A helix-borne glutamate, flanked by polar and greasy side chains, marks this site on a nuclear transport factor 2 family protein from Piscirickettsiaceae. The binder is a nanobody, numbered sequentially rather than by an antibody scheme. All structures and outcomes here are computed estimates, not measurements.

Target: MANHQRALNDYVSLYETMNLGDLGHLERFFASNARFKDPFNDVQGLDKIQRVFENMFSDLDYPTFSVDEAYLNDDIAYLKWRFNAQLKGKQILIVGLSRVVFNDQGLVSEHIDYWDASEQFYMKLPIIGAVLRFVQRKVSAS

Starting nanobody: QVQLVESGGGLVQAGGSLRLSCAASGSISSFALMGWYRQAPGKQRELVAAITSDGNIIYADSVKGRFTLSRDNAKNTVYLQMNSLKPEDTAVYYCNVLQGTRYWGQGTQVTVSS

A model of the two together, with the target as the first chain:
């Protein structure tokens, strides 16, 4: 088996340090046909994944990941993380989980984020947030 | 289970030096990141210097050339040598290791007077 623990450690290091300089060479971390999915994106291919990261740095101020937990079971890793950034002076905090699959070469072939975009992002927007809060009150058990 | 204990913080005049130590108890065998973070009042905690999984040492731009991270050959102590200190370096400094979960020390205060 490829050293997937080393691959995971390298991937986590990328996330923890990417805001300190240039993104570097993402081909070191991702398979050329990797799938990357989060609440805003579902893309395949290294060039599109590069664009997702570039957009994050261009659209947000001081984007920073903190990985709290990173566990590996064979070729599948689970990461718990916090993301901090500012958007026009307002603090954005996102807490999420990622399921990450490594291929036989130790490259990420699939990365899927799981986090609550409604609560952590959209509800903080004017108008859309009010609509979502109204719907939430109608479906809440409390 | 990893426990981290920082020492070496204090009050120092601008241009001075301090050496922070972090003693780890427990097994550190395979980590994603090990090093130092800091948090100034009203600011987010930020990475200062770290050993990455491939053994390289990285530094925040604000401390490059002034701070040096090192590790004892016994592998259970990490040091941060801080030279040419500036008032902007005033913060609580935290040692941490990311190995499965993230472990933090209690923090040590560094205060740089002008």
């Amino acid at each position: 088996m490829a050293n997937h623990q080393r691959a995971l450690n390298d991937y986590v290091s990328l996330y923890e340090t990417m805001n300190l300089g240039d993104l570097g060479h993402l081909e070191r971390f991702f398979a050329s046909n990797a799938r990357f999915k989060d609440p805003f994106n579902d893309v395949q291919g290294l060039d599109k994944i590069q664009r997702v990261f570039e957009n994050m740095f261009s659209d947000l101020d001081y984007p920073t990941f903190s990985v709290d937990e990173a566990y590996l079971n064979d070729d599948i890793a689970y990461l718990k993380w916090r993301f901090n950034a500012q958007l026009k002076g307002k603090q954005i905090l996102i807490v999420g989980l990622s399921r990450v699959v490594f291929n036989d070469q130790g490259l990420v072939s699939e990365h899927i984020d799981y986090w609550d975009a409604s609560e952590q992002f959209y509800m903080k927007l004017p108008i859309i947030g009010a609509v979502l809060r109204f719907v939430q009150r109608k479906v809440s058990a409390s | 289970q990893v426990q981290l204990v920082e020492s070496g913080g204090g009050l120092v005049q601008a241009g001075g030096s301090l050496r922070l130590s972090c003693a780890a108890s427990g097994s550190i065998s395979s980590f994603a990141l090990m090093g130092w973070y800091r948090q100034a009042p009203g600011k987010q905690r930020e990475l200062v210097a770290a050993i990455t999984s491939d053994g390289n040492i990285i530094y925040a731009d604000s401390v490059k050339g002034r701070f040096t991270l090192s590790r004892d050959n016994a592998k259970n102590t990490v040091y941060l040598q801080m030279n040419s200190l500036k008032p902007e370096d005033t913060a609580v400094y935290y040692c941490n290791v990311l190995q499965g979960t993230r472990y933090w020390g209690q923090g040590t205060q560094v205060t740089v007077s002008s």

Each variant makes replacements in the nanobody's binding loops (CDRs) and is compared with the incumbent, the best design so far.

## Positions 52, 53 and 98

What comes of serine in place of Thr52 and threonine in place of Ser53 in CDR2, with phenylalanine in place of Leu98 in CDR3? The variant ranks far worse. In the incumbent, Ser53 hydrogen-bonds to target Asp10 and Ser13, Thr52 grazes Ser13, and Leu98 rests on target Val12 and Val67. No reliable pose emerges, and no single replacement can be blamed.

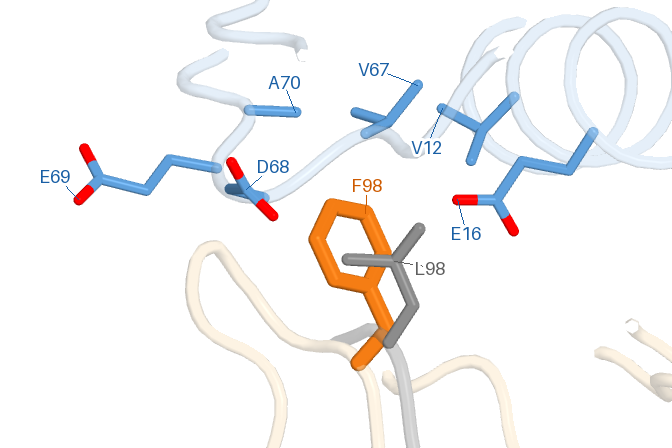
Phenylalanine in place of Leu98 near target Val12 and Val67, with the old side chain gray, the new one orange and target residues blue. Dashes in these pictures mark polar contacts in a single prediction; the description keeps to bonds found in a majority of the models.

## Position 54

How does isoleucine in place of Asp54, in CDR2, fare? It gives a far poorer predicted binder. Asp54 forms a salt bridge with target Arg28, which isoleucine presumably gives up without adequate compensation. The variant cannot be placed with confidence.

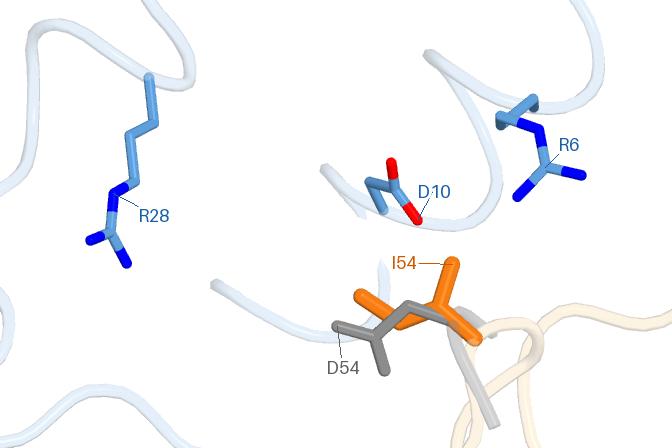
Isoleucine in place of Asp54, with target Arg6, Asp10 and Arg28.

## Positions 53, 101 and 102

What about tyrosine in place of Ser53, with arginine in place of Thr101 and tyrosine in place of Arg102 in CDR3? This is far inferior by the score. Thr101 only brushes the target, but Arg102 pairs with target Glu16 and hydrogen-bonds to the backbone of target Val67. Losing that charge or Ser53's bonds may explain the uncertain pose.

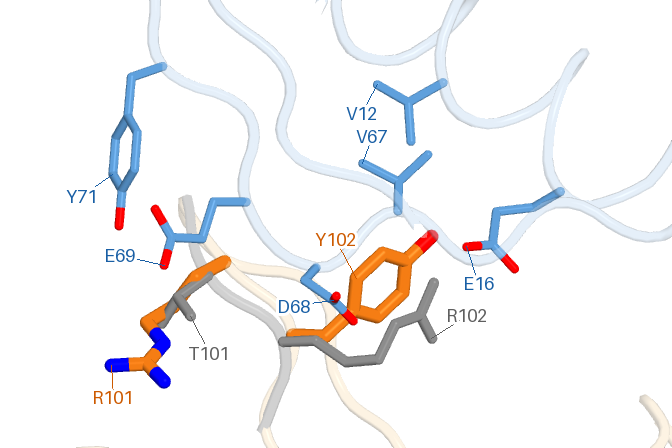
Tyrosine in place of Arg102 and arginine in place of Thr101, laid onto the earlier pose beside target Glu16, Val67 and Asp68.

## Positions 33, 101 and 102

Does lysine in place of Leu33 in CDR1 help, alongside leucine in place of Thr101 and tryptophan in place of Arg102? No, the variant ranks far worse. Leu33 lies against target Glu16, and although lysine could in principle replace Arg102's charge there, no dependable pose appears.

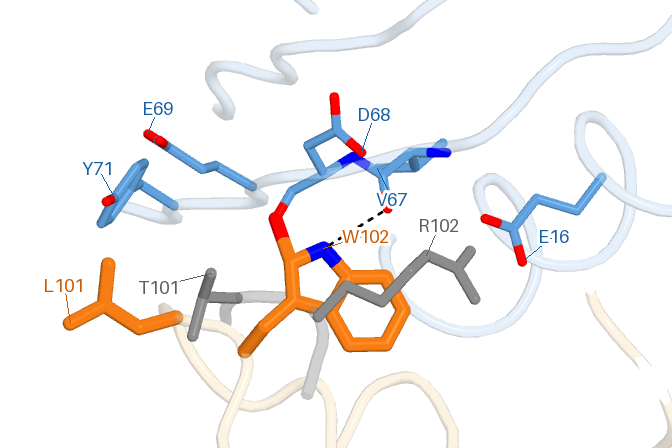
Tryptophan in place of Arg102 and leucine in place of Thr101, with target Glu16, Asp68 and Tyr71.

## Position 98

What does asparagine in place of Leu98 do? Predicted binding is far poorer. The pose becomes uncertain, probably because a polar amide ill suits the greasy surface of target Val12 and Val67.

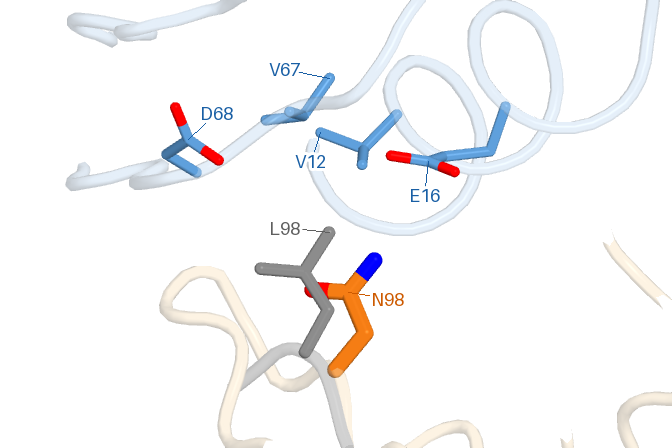
Asparagine in place of Leu98, laid onto the earlier pose near target Val12 and Val67.

## Positions 30, 54 and 101

How do aspartate in place of Ser30 in CDR1, glutamate in place of Asp54 and valine in place of Thr101 compare? They rank about level, and the incumbent stays. Asp30 keeps a hydrogen bond to target Asn9, and Val101 settles on target Tyr71. Glu54 retains the salt bridge but nears the like charge of target Asp10, while Leu98 loses target Val12. Gains and losses may cancel.

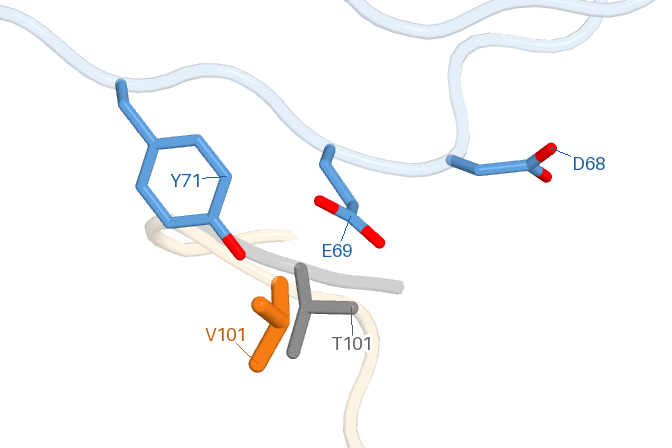
Valine in place of Thr101, with target Asp68, Glu69 and Tyr71.

## Position 53

What happens with threonine in place of Ser53 alone? The score is essentially unchanged, so the incumbent remains. The pose shifts, leaving Thr53 without a steady contact. New contacts, including binder Phe31 with target Gln5 and binder Asp61 with target Asn19, perhaps offset the lost hydrogen bonds.

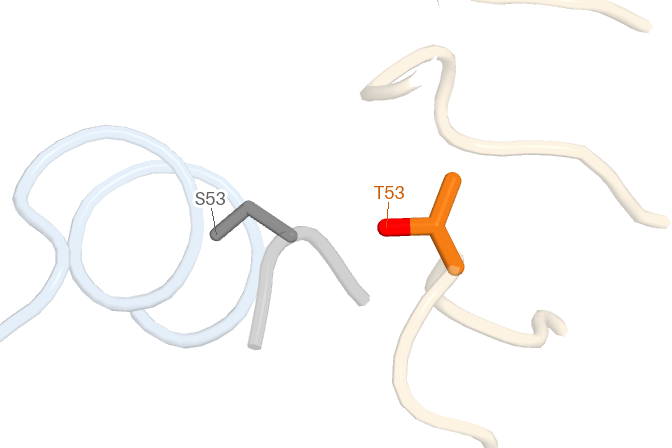
Threonine in place of Ser53, with the old binder laid onto the new pose and no target residue close enough to draw.

## Positions 54, 56 and 98

What follows from tyrosine in place of Asp54 and aspartate in place of Asn56 in CDR2, plus phenylalanine in place of Leu98? The variant is far superior by the score and becomes the incumbent, carrying all three forward.

Tyr54 trades the salt bridge for packing against target Asp10, Ser13, Arg28 and Phe29. Phe98 keeps target Val12 and Val67 and extends along the strand from Asp68 to Ala70. Position 56 has no steady contact before or after. Broad rings plausibly cover these surfaces better, but the credit cannot be divided, and Phe98 also appeared in the far worse first variant.

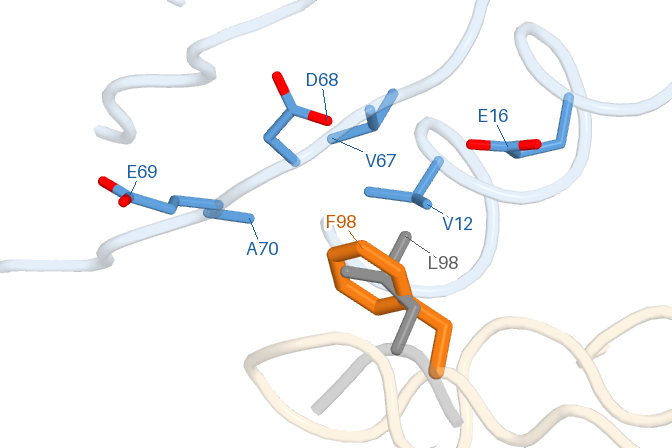
Phenylalanine in place of Leu98, with target Val12 and Val67 through Ala70.

## Position 102

How does proline in place of Arg102 perform? It ranks far worse. Proline can offer neither the salt bridge to target Glu16 nor the hydrogen bond to target Val67, and it constrains the backbone. Any of these could explain the lack of a credible pose.

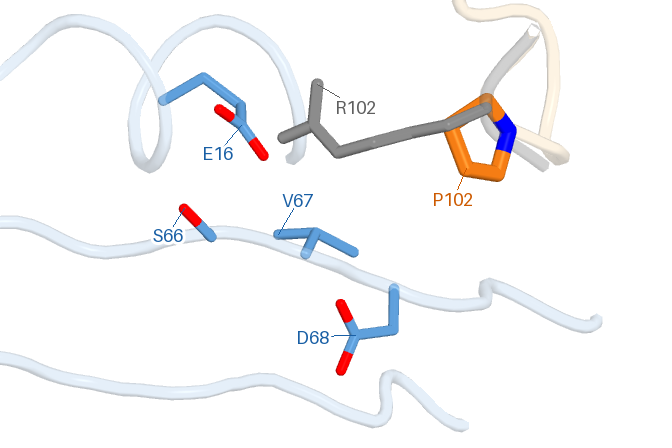
Proline in place of Arg102, laid onto the earlier pose near target Glu16 and Val67.

## Position 99

What is the effect of aspartate in place of Gln99, in CDR3? It yields a far better predicted binder, which takes over as incumbent. Gln99 had no steady contact, whereas Asp99 hydrogen-bonds to target Gln5 and Asn9, whose amides are natural donors for a carboxylate. CDR1 also resettles: Phe31 gains target Asn3, Gln5 and Arg6, while Ser30 and Ala32 lose contacts. Both changes may contribute.

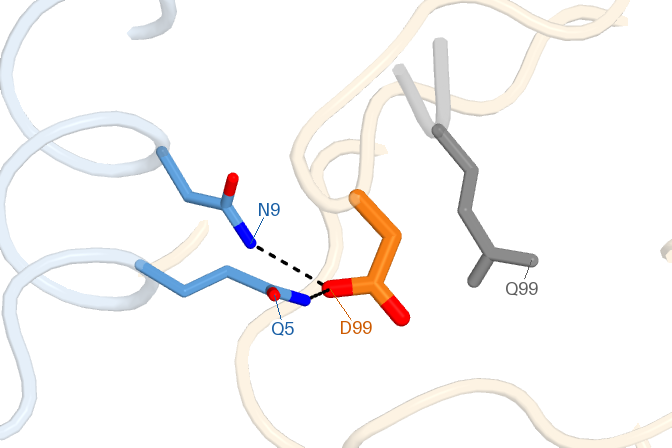
Aspartate in place of Gln99, with target Gln5 and Asn9.

## Positions 31, 98 and 99

Consider arginine in place of Phe31 in CDR1, tryptophan in place of Phe98 and leucine in place of Asp99: how do they rank? Far worse than the incumbent. The pose shifts, and Arg31 sits by the like charge of target Arg6. Phe98 had come to cover target Leu8, Asn9, Val12 and Ala70, but Trp98 keeps only Val12. Leu99 cannot make aspartate's hydrogen bonds. Each could be costly.

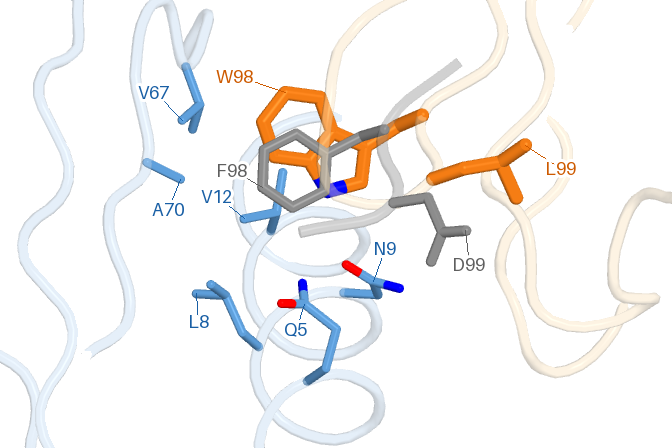
Tryptophan in place of Phe98 and leucine in place of Asp99, with target Gln5, Leu8, Asn9 and Val12.

## Positions 32, 33 and 102

What of serine in place of Ala32 and valine in place of Leu33 in CDR1, with proline in place of Arg102? The result is far inferior by the score. Position 32 still skims target Asn9, and Val33 loses Leu33's contact with target Val12. Pro102 touches target Asp68 and Glu69, apparently a poor exchange for arginine's bonds.

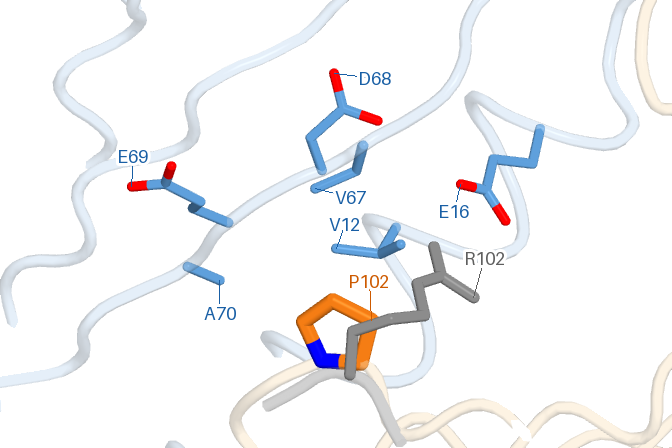
Proline in place of Arg102, with target Glu16, Asp68 and Glu69.

## Positions 32, 56 and 102

How do serine in place of Ala32, asparagine in place of Asp56 and alanine in place of Arg102 fare? They make a far poorer predicted binder, with no trustworthy pose. Ala32 and Asp56 hardly touch the target, so Arg102 is the likeliest loss, though it is not isolated here.

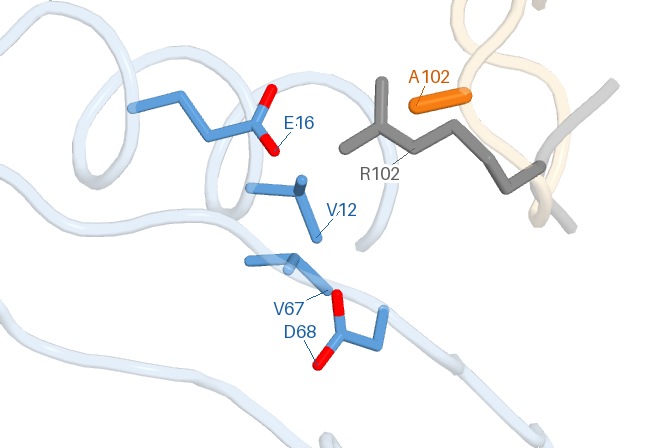
Alanine in place of Arg102, with target Glu16 and Val67.

## Position 53

What does leucine in place of Ser53 bring? A far worse ranking. Ser53 hydrogen-bonds to target Asn9, Asp10 and Ser13, while leucine merely leans on Asp10. Binder Thr52 and Tyr54 lose contacts too, suggesting that its bulk pushes CDR2 off the helix.

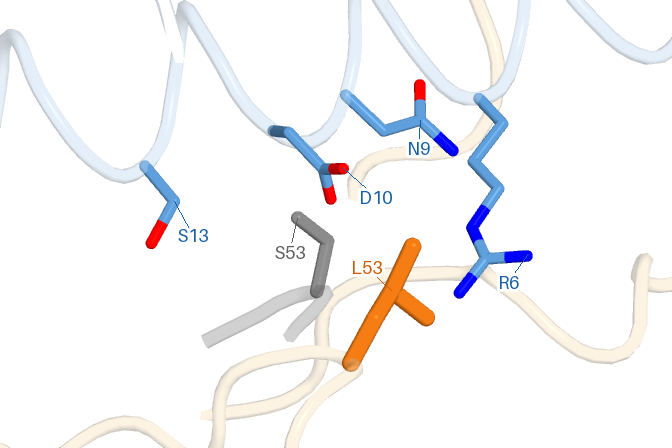
Leucine in place of Ser53, with target Asn9, Asp10 and Ser13.

## Position 57

Does threonine in place of Ile57, in CDR2, matter? Yes, the variant is far inferior by the score. Neither residue steadily touches the target, and binder Phe31 only loses target Asn3, so the contacts leave the drop unexplained.

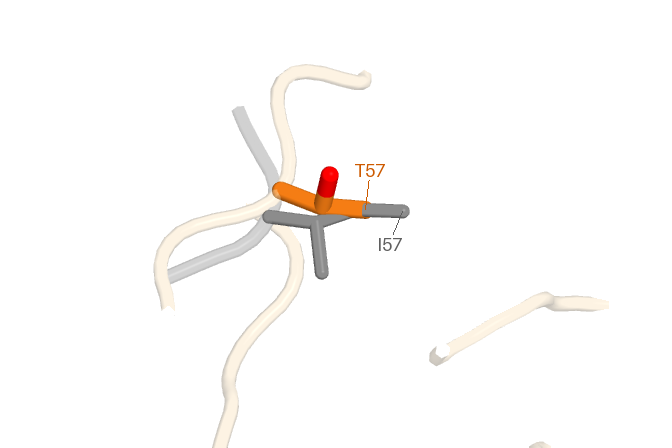
Threonine in place of Ile57, with no target residue close enough to draw.

## Position 33

How does valine in place of Leu33 do on its own? It ranks far worse. Leucine packs against target Val12 and Ser13, whereas valine only grazes Asn9 and Ser13, probably being too short to fill the space.

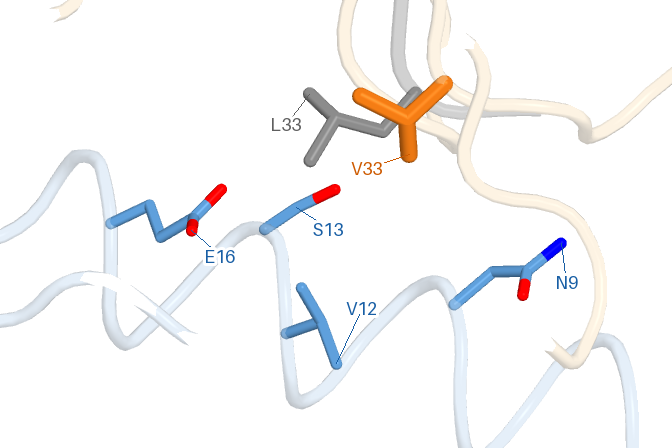
Valine in place of Leu33, with target Asn9, Val12 and Ser13.

## Position 34

What results from threonine in place of Met34, in CDR1? Predicted binding is far poorer. Neither makes a steady target contact, but binder Phe31 loses target Asn3, Gln5 and Arg6 as Ser30 and Ala32 regain contacts. Methionine may support the loop from within.

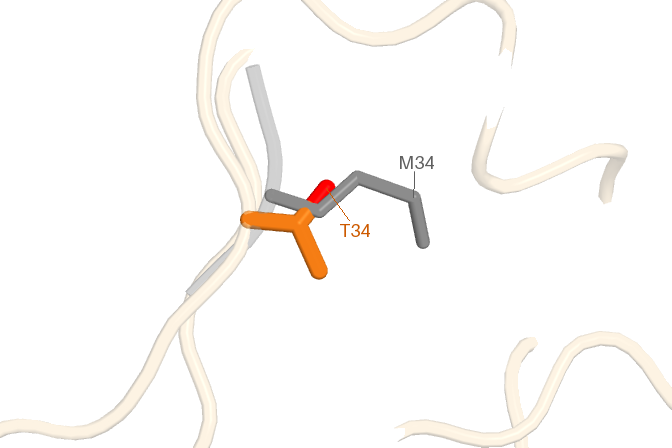
Threonine in place of Met34, with no target residue close enough to draw.

## What the target wants

The best design carries Tyr54, Asp56, Phe98 and Asp99. It ranks far better than the start, with a confidently predicted interface.

Its sequence: QVQLVESGGGLVQAGGSLRLSCAASGSISSFALMGWYRQAPGKQRELVAAITSYGDIIYADSVKGRFTLSRDNAKNTVYLQMNSLKPEDTAVYYCNVFDGTRYWGQGTQVTVSS

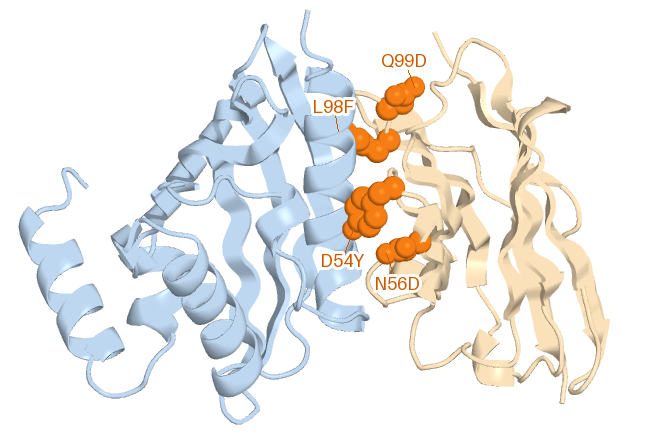
The whole final complex, with the target pale blue, the binder pale orange and side chains that differ from the start as orange spheres.

The predictions favor arginine at 102 for target Glu16 and the Val67 backbone, aspartate at 99 for target Gln5 and Asn9, and a small hydroxyl at 53 for target Asp10 and Ser13. Around these, they favor Phe31 by target Arg6, Leu33 and Phe98 on target Val12, and Tyr54 against target Arg28 and Phe29, though the rings at 54 and 98 were favored only together with Asp56. Binder Tyr37, hydrogen-bonded to target Glu16, and Ile58, on target Thr17 and Leu20, also contribute contacts but were never varied.

The predictions argue against removing Arg102, placing leucine at 53, isoleucine at 54 or asparagine at 98, shortening Leu33, and probably adding positive charge beside target Arg6. They also favor keeping Met34 and Ile57, although neither steadily touches the target.